The target is a Zn-ribbon domain-containing OB-fold protein from Hyphomicrobiales.

Target sequence: MPGKINLRDLEPMRPGLFEFDTEGRPIALVGGRCPSCGQITFPKRAACGKCPLDAGPDRHVLSTKGEIYSATVVHVPSGLGHAAPYAYGYVDLPADDARIFAPLFGLEGQAWRPGQKVKLVFAKIDAKALPDLLGYGFAPEEEVAQ

Starting antibody Fv, with heavy (HC) and light (LC) chains each numbered sequentially: VH: QVQLTESGPGLVAPSQSLSITCTVSGFLLTQYRVHWVRQPPGKGLEWLVVILPTVAADYNSALKSRLSISKDNSKSQVFLKMNSLQTDDTAMYYCARSKTMDYWGQGTTLTVSS VL: DIELTQSPATLSVTPGDSVSLSCRASQSIDVRLHWYQQKSHESPRLLIKYASVLESGIPSRFSGSGSGTDFTLSINSVETEDFGMYFCQQSDDFPRTFGGGTKLEIK

Predicted complex (target, then binder):
Amino acid sequence: MPGKINLRDLEPMRPGLFEFDTEGRPIALVGGRCPSCGQITFPKRAACGKCPLDAGPDRHVLSTKGEIYSATVVHVPSGLGHAAPYAYGYVDLPADDARIFAPLFGLEGQAWRPGQKVKLVFAKIDAKALPDLLGYGFAPEEEVAQ
Amino acid sequence: QVQLTESGPGLVAPSQSLSITCTVSGFLLTQYRVHWVRQPPGKGLEWLVVILPTVAADYNSALKSRLSISKDNSKSQVFLKMNSLQTDDTAMYYCARSKTMDYWGQGTTLTVSS
Amino acid sequence: DIELTQSPATLSVTPGDSVSLSCRASQSIDVRLHWYQQKSHESPRLLIKYASVLESGIPSRFSGSGSGTDFTLSINSVETEDFGMYFCQQSDDFPRTFGGGTKLEIK
């Protein structure tokens, strides 16, 4: 990811998707937590999928460390400005007891393994001629990259 | 429906301070940035400041020493303060939202005159 | 600061004419250039974002092009409601800056 991108000057690809620090930098994803059963989802939904209550989920800041549940490498261009090849899949967030769909970065054609530790990252994305959107994904949890 | 509405004192004497308010509806200040932009009578647009969803701000460097911006998320209000007013601060003051300034208020006129 | 130079300062046309308005940046701003219309006694209205993306609700006779330092707003077959001021604005760096404007007026 380019080190010159000012993430605080990007607009979220969707309002309400991100938590920010006091300097305006993105630091986490925001999902929903059902106040009744505690189920956590991302993105935040209008209603809990398990409860008949109509109050809807509360705002929940998701943890940033996860584990690969499944992954796919795509060899055709996407409409989101991603160069092929790119990867996406489902990431388990153990601290939240949640599974989210996300882009995956950093292995450049190598296979992702179930259970592989990953961390949340943020990136500029372009979508259908709208540049400078703030997006997210997961990359290998760094133990060798200083 | 997205709306922004500016309100302010109208007339202020030189050397005093301006305090104007942008009241918003149809969106949350925790999700959208808000800019202040002014326009002297018959002239072009001058960007003043932006406040981000957090409370971080970026100021027009030429005016930074006289400007401050703050907000109250629960009241849906953004506040602009400008000190040491001079007659050339006379202008229409607008607030606008998002990076592209996709919605603007109707503006509030400030006249600085002795 | 990034300077935006708009030309011409005034453009006199008859309804039905097609016109182009220029905005030139003092340094590359990639596509981070936005166009606004301001009619007499009104607030600015966003027309084009990111050089070429038409804002929702804006008539298709408006279009934008360019990247880097040279940008153009085009109006195909000017209508009477199109007369007014046009401003460009850059979002590449702080401070945000506007061009000086082009007045589109009836001949």

Every structure and binding outcome here is a computational prediction, and none comes from an assay.

With HC Gln31Asp/Leu52Tyr in place, predicted binding is stronger than for the starting design. In CDR-H1, Asp31 keeps the glutamine's contact with target Pro15 and adds a hydrogen bond to the backbone of target Gly16. In CDR-H2, Leu52 only grazes target Arg8 and Gly24, whereas the tyrosine rests against Arg8, a common partner for aromatic rings. HC Arg33 and Lys99 also engage target Asp9 more fully. Either mutation could account for the gain, and both carry forward in the incumbent, the best design so far.

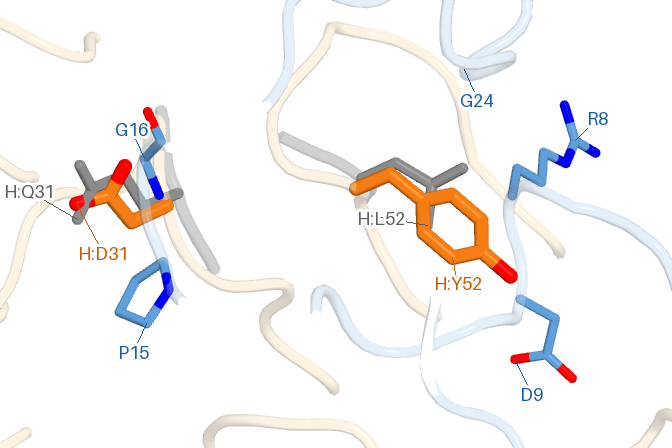
HC Gln31Asp/Leu52Tyr, old side chains gray and new ones orange, with target Arg8, Asp9, Pro15, Gly16 and Gly24 in blue. The close-ups each come from a single predicted structure, whose polar contacts are dashed; the text follows the consensus of the predictions, so the two can differ.

Against the target, HC Thr54Ile with LC Arg32Tyr makes for a far worse predicted binder. In the incumbent, HC Thr54 touches target Phe20, and Arg32 of CDR-L1 forms a salt bridge with target Asp132. Tyrosine cannot supply that charge, but the variant has no reliable modelled pose, so the cause stays uncertain.

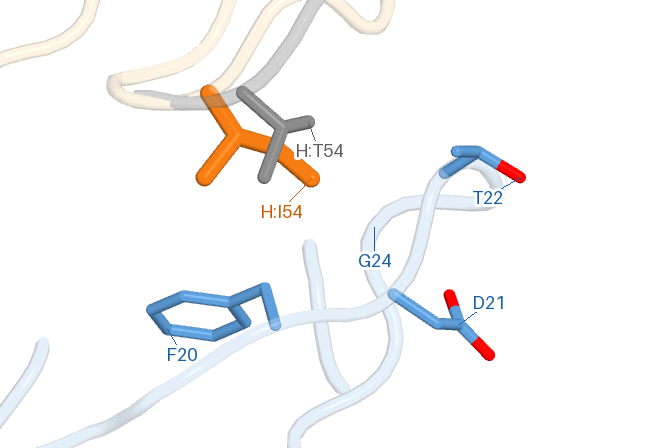
HC Thr54Ile with target Phe20, Asp21, Thr22 and Gly24.

The predicted consequence of HC Lys99Arg is strengthened binding. This CDR-H3 lysine already forms salt bridges with target Asp9 and Asp132. Arginine keeps these and the existing hydrogen bonds, and also lies against target Asp9, Glu11 and Asp132. Its broad guanidinium group probably fits this acidic cluster better than a small amine does. This variant becomes the incumbent.

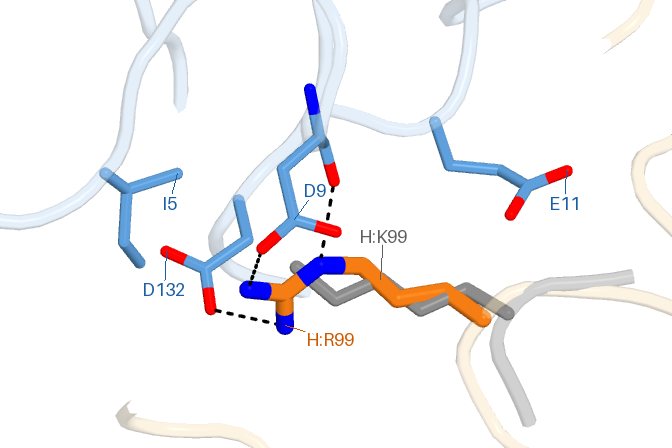
HC Lys99Arg with target Ile5, Asp9, Glu11 and Asp132.

For HC Thr54Tyr/Ala57Asp, predicted binding worsens sharply. HC Tyr54 retains the contact with target Phe20 and reaches Gly24, while HC Asp57, like the alanine, only brushes target Arg8. Contacts are lost between HC Ala56 and target Glu23, and between LC Lys49 and target Leu130. The added bulk or charge may disturb how CDR-H2 sits. Neither mutation is kept.

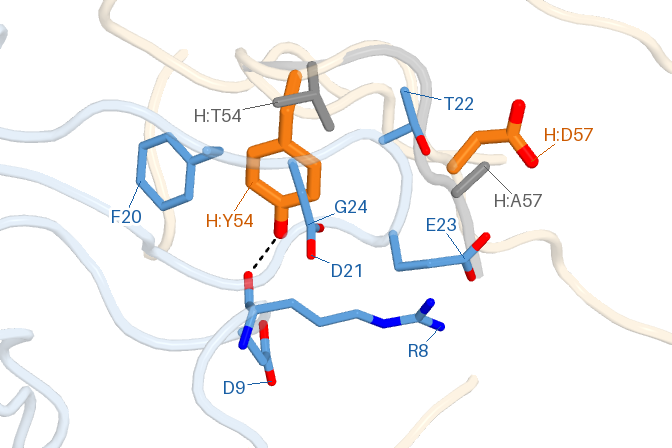
HC Thr54Tyr/Ala57Asp with target Arg8, Phe20, Glu23 and Gly24.

With HC Arg33Glu and LC Val31Tyr, the modelled complex seems much more loosely bound. Arg33 of CDR-H1 pairs with target Asp9 and Glu11, whereas LC Val31 hardly reaches target Pro131. The variant cannot be placed on the target with confidence. Repulsion between the new glutamate and the target's acids is a likely cause, though the mutations are not tested apart.

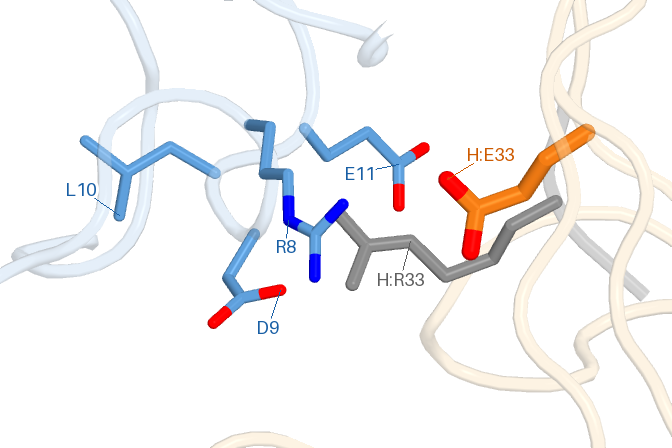
HC Arg33Glu with target Arg8, Asp9, Leu10 and Glu11.

With HC Arg99Lys and LC Val31Leu in place, computed binding is far weaker than for the incumbent. The restored lysine keeps the salt bridges but gives up arginine's close fit against target Asp9 and Glu11. LC Leu31 finds no lasting contact where valine skimmed target Pro131. Undoing the earlier gain presumably explains part of this larger drop, and the leucine may add to it.

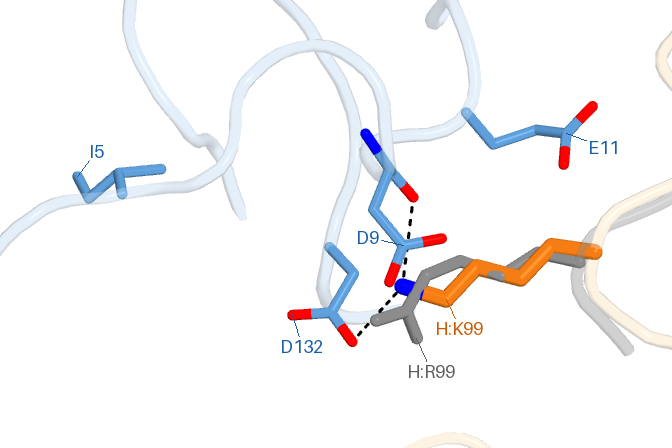
HC Arg99Lys with target Ile5, Asp9, Glu11 and Asp132.

LC Arg32Phe makes for a much worse binder in the prediction. The arginine lies against target Ile5 and forms its salt bridge with Asp132, although it is also near the like charge of target Lys124. No dependable pose emerges for the phenylalanine variant. As this mutation comes alone, it suggests that losing the arginine also hurt the earlier variant containing LC Arg32Tyr.

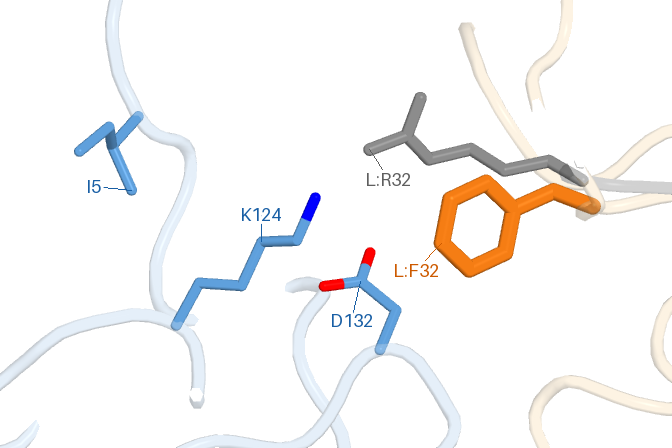
LC Arg32Phe with target Ile5, Lys124 and Asp132.

The expected consequence of HC Ala56Asp is weakened binding. The aspartate keeps alanine's contact with target Glu23 and even gains a salt bridge to target Arg8, so the contacts alone do not explain the result. Perhaps holding a carboxylate beside Glu23, partly shielded from water, costs more than the new pairing returns. Alanine stays.

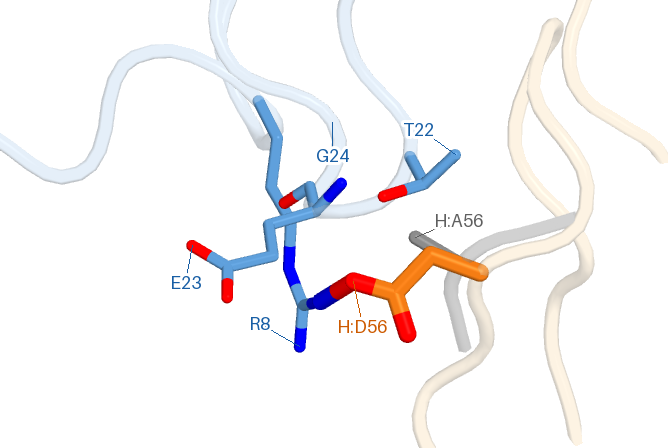
HC Ala56Asp with target Arg8, Thr22, Glu23 and Gly24.

In the case of LC Arg32Asp, computed binding worsens greatly. The salt bridge to target Asp132 gives way to a close approach of negative charges. An acid might seem suited to the nearby target Lys124, but no such pairing appears. Taken with the aromatic replacements, this points to Asp132 as the partner that matters for LC position 32.

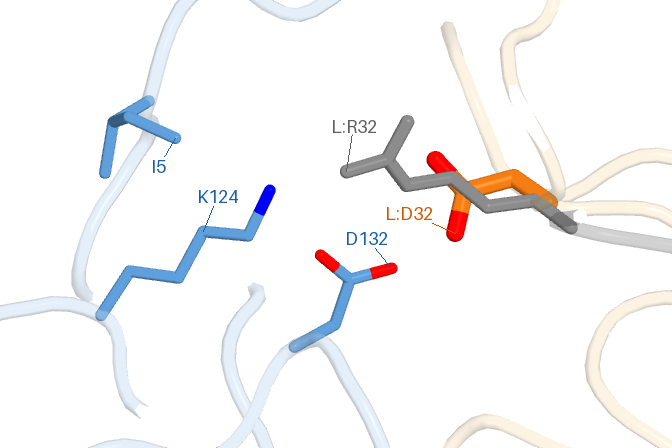
LC Arg32Asp with target Ile5, Lys124 and Asp132.

With HC Pro53Tyr, the predicted complex seems more tightly bound. The proline has no persistent contact with the target, while the tyrosine settles against target Pro12 and Phe20, nonpolar rings that suit an aromatic side chain. Its CDR-H2 neighbours gain too: HC Thr54 hydrogen-bonds to the backbone of target Asp21, and HC Val55 meets target Thr22. Removing proline may let the loop adjust. This variant becomes the incumbent.

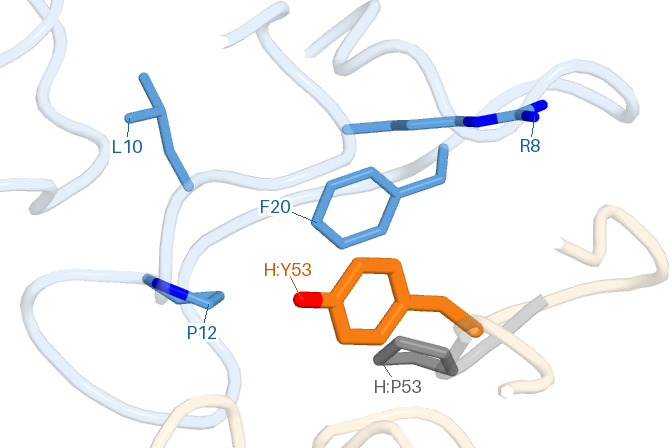
HC Pro53Tyr with target Arg8, Leu10, Pro12 and Phe20.

With HC Ala56Lys/Asp58Met in place, binding is predicted to be much weaker than for the incumbent. HC Lys56 touches target Glu23, as alanine does, without forming a salt bridge. HC Met58 loses the aspartate's salt bridge to target Arg8, and the backbone of HC Ala57 lets go of Arg8 as well. Packing around target Asp9 thins, despite a new hydrogen bond from HC Tyr52. Releasing Arg8 is a plausible cause, but the lysine may share the blame.

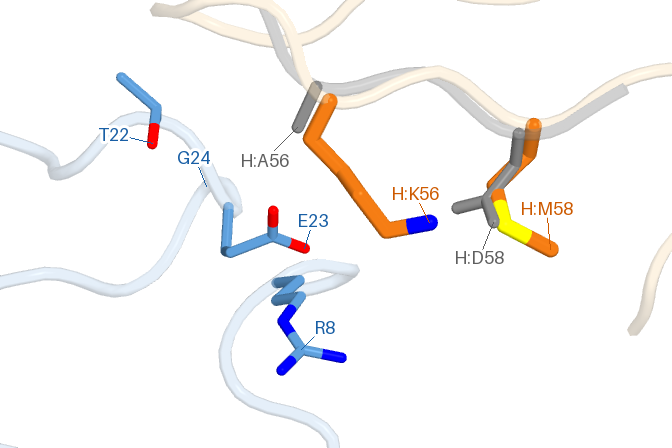
HC Ala56Lys/Asp58Met with target Arg8, Thr22, Glu23 and Gly24.

HC Ser98Leu with LC Asp93Gln makes for an essentially unchanged predicted binder. The leucine presses against target Glu11, which serine scarcely reaches, and LC position 93 has no stable target contact with either side chain. Meanwhile HC Arg99 loses packing against target Asp9 and Glu11, and HC Asp31 loses its hydrogen bond to target Gly16. Gains and losses may cancel, and the incumbent stands.

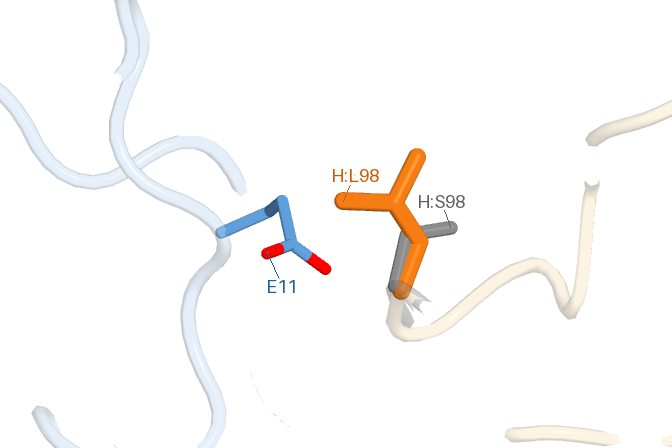
HC Ser98Leu with target Glu11.

The computed consequence of HC Arg33Gly is greatly weakened binding. Glycine offers a backbone hydrogen bond to target Glu11, but the salt bridges to Asp9 and Glu11 disappear, along with hydrogen bonds to the target backbone at Asp9 and Leu10. Nearby CDR-H1 contacts with target Pro15 and Gly16 also go, and new contacts elsewhere evidently do not compensate. Removing this arginine is thus costly even without reversing its charge.

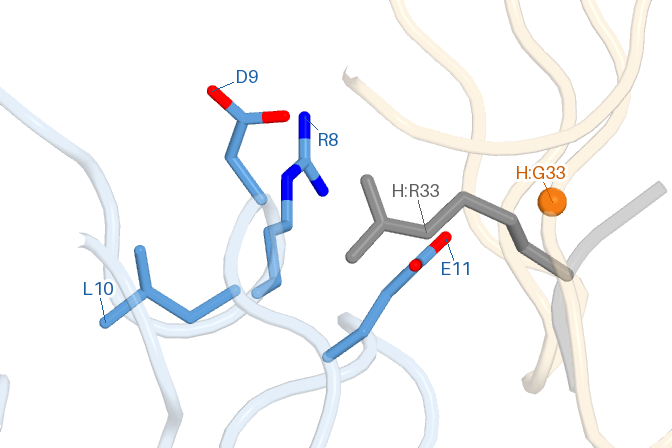
HC Arg33Gly with target Arg8, Asp9, Leu10 and Glu11.

For HC Thr54Gln, predicted binding holds about level. Glutamine stays against target Phe20 and trades threonine's hydrogen bond to the backbone of target Asp21 for packing against that residue. The position apparently tolerates another neutral polar side chain, but the incumbent keeps its threonine.

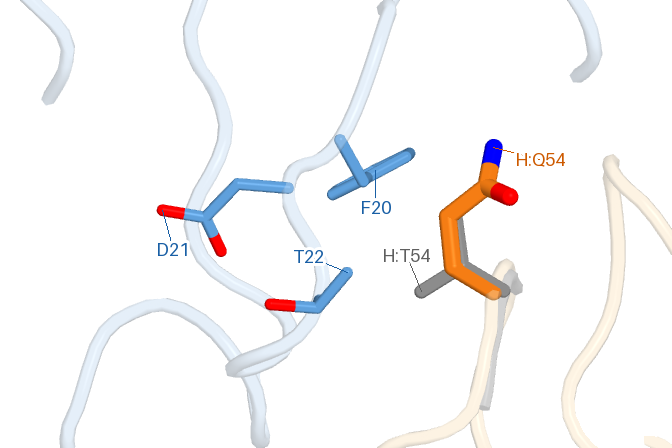
HC Thr54Gln with target Phe20, Asp21 and Thr22.

With LC Tyr50Ser/Arg96Pro, the modelled complex seems more loosely bound. Tyr50 of CDR-L2 covers target Leu130, Pro131 and Asp132 and hydrogen-bonds to the Pro131 backbone, whereas the small serine only skims that loop. In CDR-L3, proline forfeits the arginine's salt bridge to target Asp9, and some HC contacts lapse as well. Either mutation could explain the decline, and neither is kept.

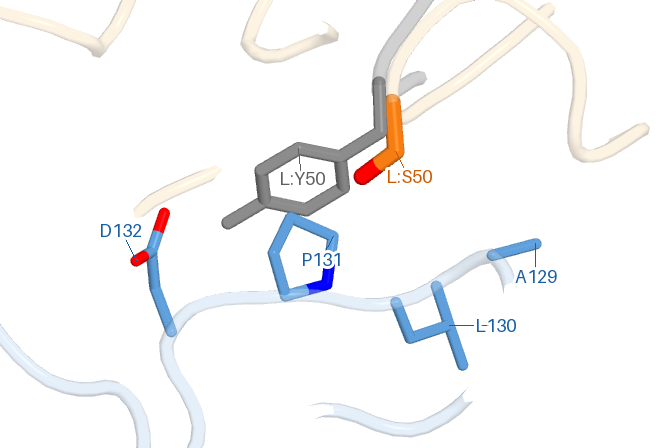
LC Tyr50Ser with target Ala129, Leu130, Pro131 and Asp132.

The best design overall carries HC Gln31Asp/Leu52Tyr/Pro53Tyr/Lys99Arg and an unchanged LC. It is predicted to bind far better than the starting design, and its interface is modelled with confidence.

Final sequence: VH: QVQLTESGPGLVAPSQSLSITCTVSGFLLTDYRVHWVRQPPGKGLEWLVVIYYTVAADYNSALKSRLSISKDNSKSQVFLKMNSLQTDDTAMYYCARSRTMDYWGQGTTLTVSS VL: DIELTQSPATLSVTPGDSVSLSCRASQSIDVRLHWYQQKSHESPRLLIKYASVLESGIPSRFSGSGSGTDFTLSINSVETEDFGMYFCQQSDDFPRTFGGGTKLEIK

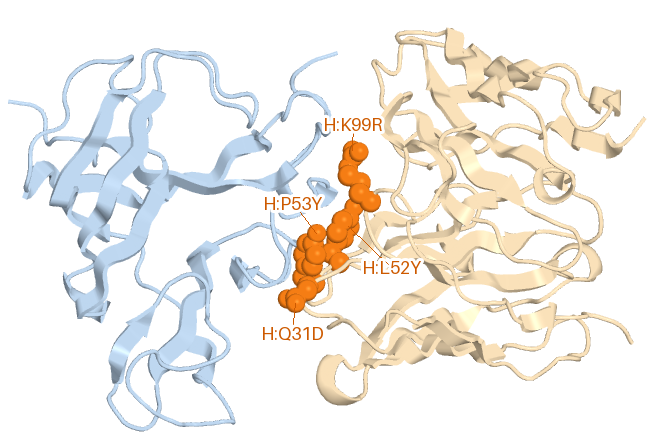
The final complex, with the target pale blue, the binder pale orange and the side chains that differ from the start as orange spheres.

The predictions favor, above all, positive charge facing the target's acidic Asp9, Glu11 and Asp132. Single mutations support arginine at HC 33, HC 99 and LC 32, and at HC 99 it outperforms lysine, so shape seems to count alongside charge. Around this core, they favor tyrosine at HC 53, against target Pro12 and Phe20.

Evidence from paired mutations is less direct. It supports HC Asp31 beside target Pro15 and Gly16, HC Tyr52 and Asp58 around target Arg8, LC Tyr50 on the target's Pro131 loop, and LC Arg96 at target Asp9. HC 54 accepts threonine or glutamine, and HC 56 fares best as alanine among the residues tried.

The changes to avoid are removing or reversing the core positive charges, including swapping LC Arg32 for an aromatic ring, and placing an acid at HC 56 beside target Glu23, where even a new salt bridge comes with weaker predicted binding.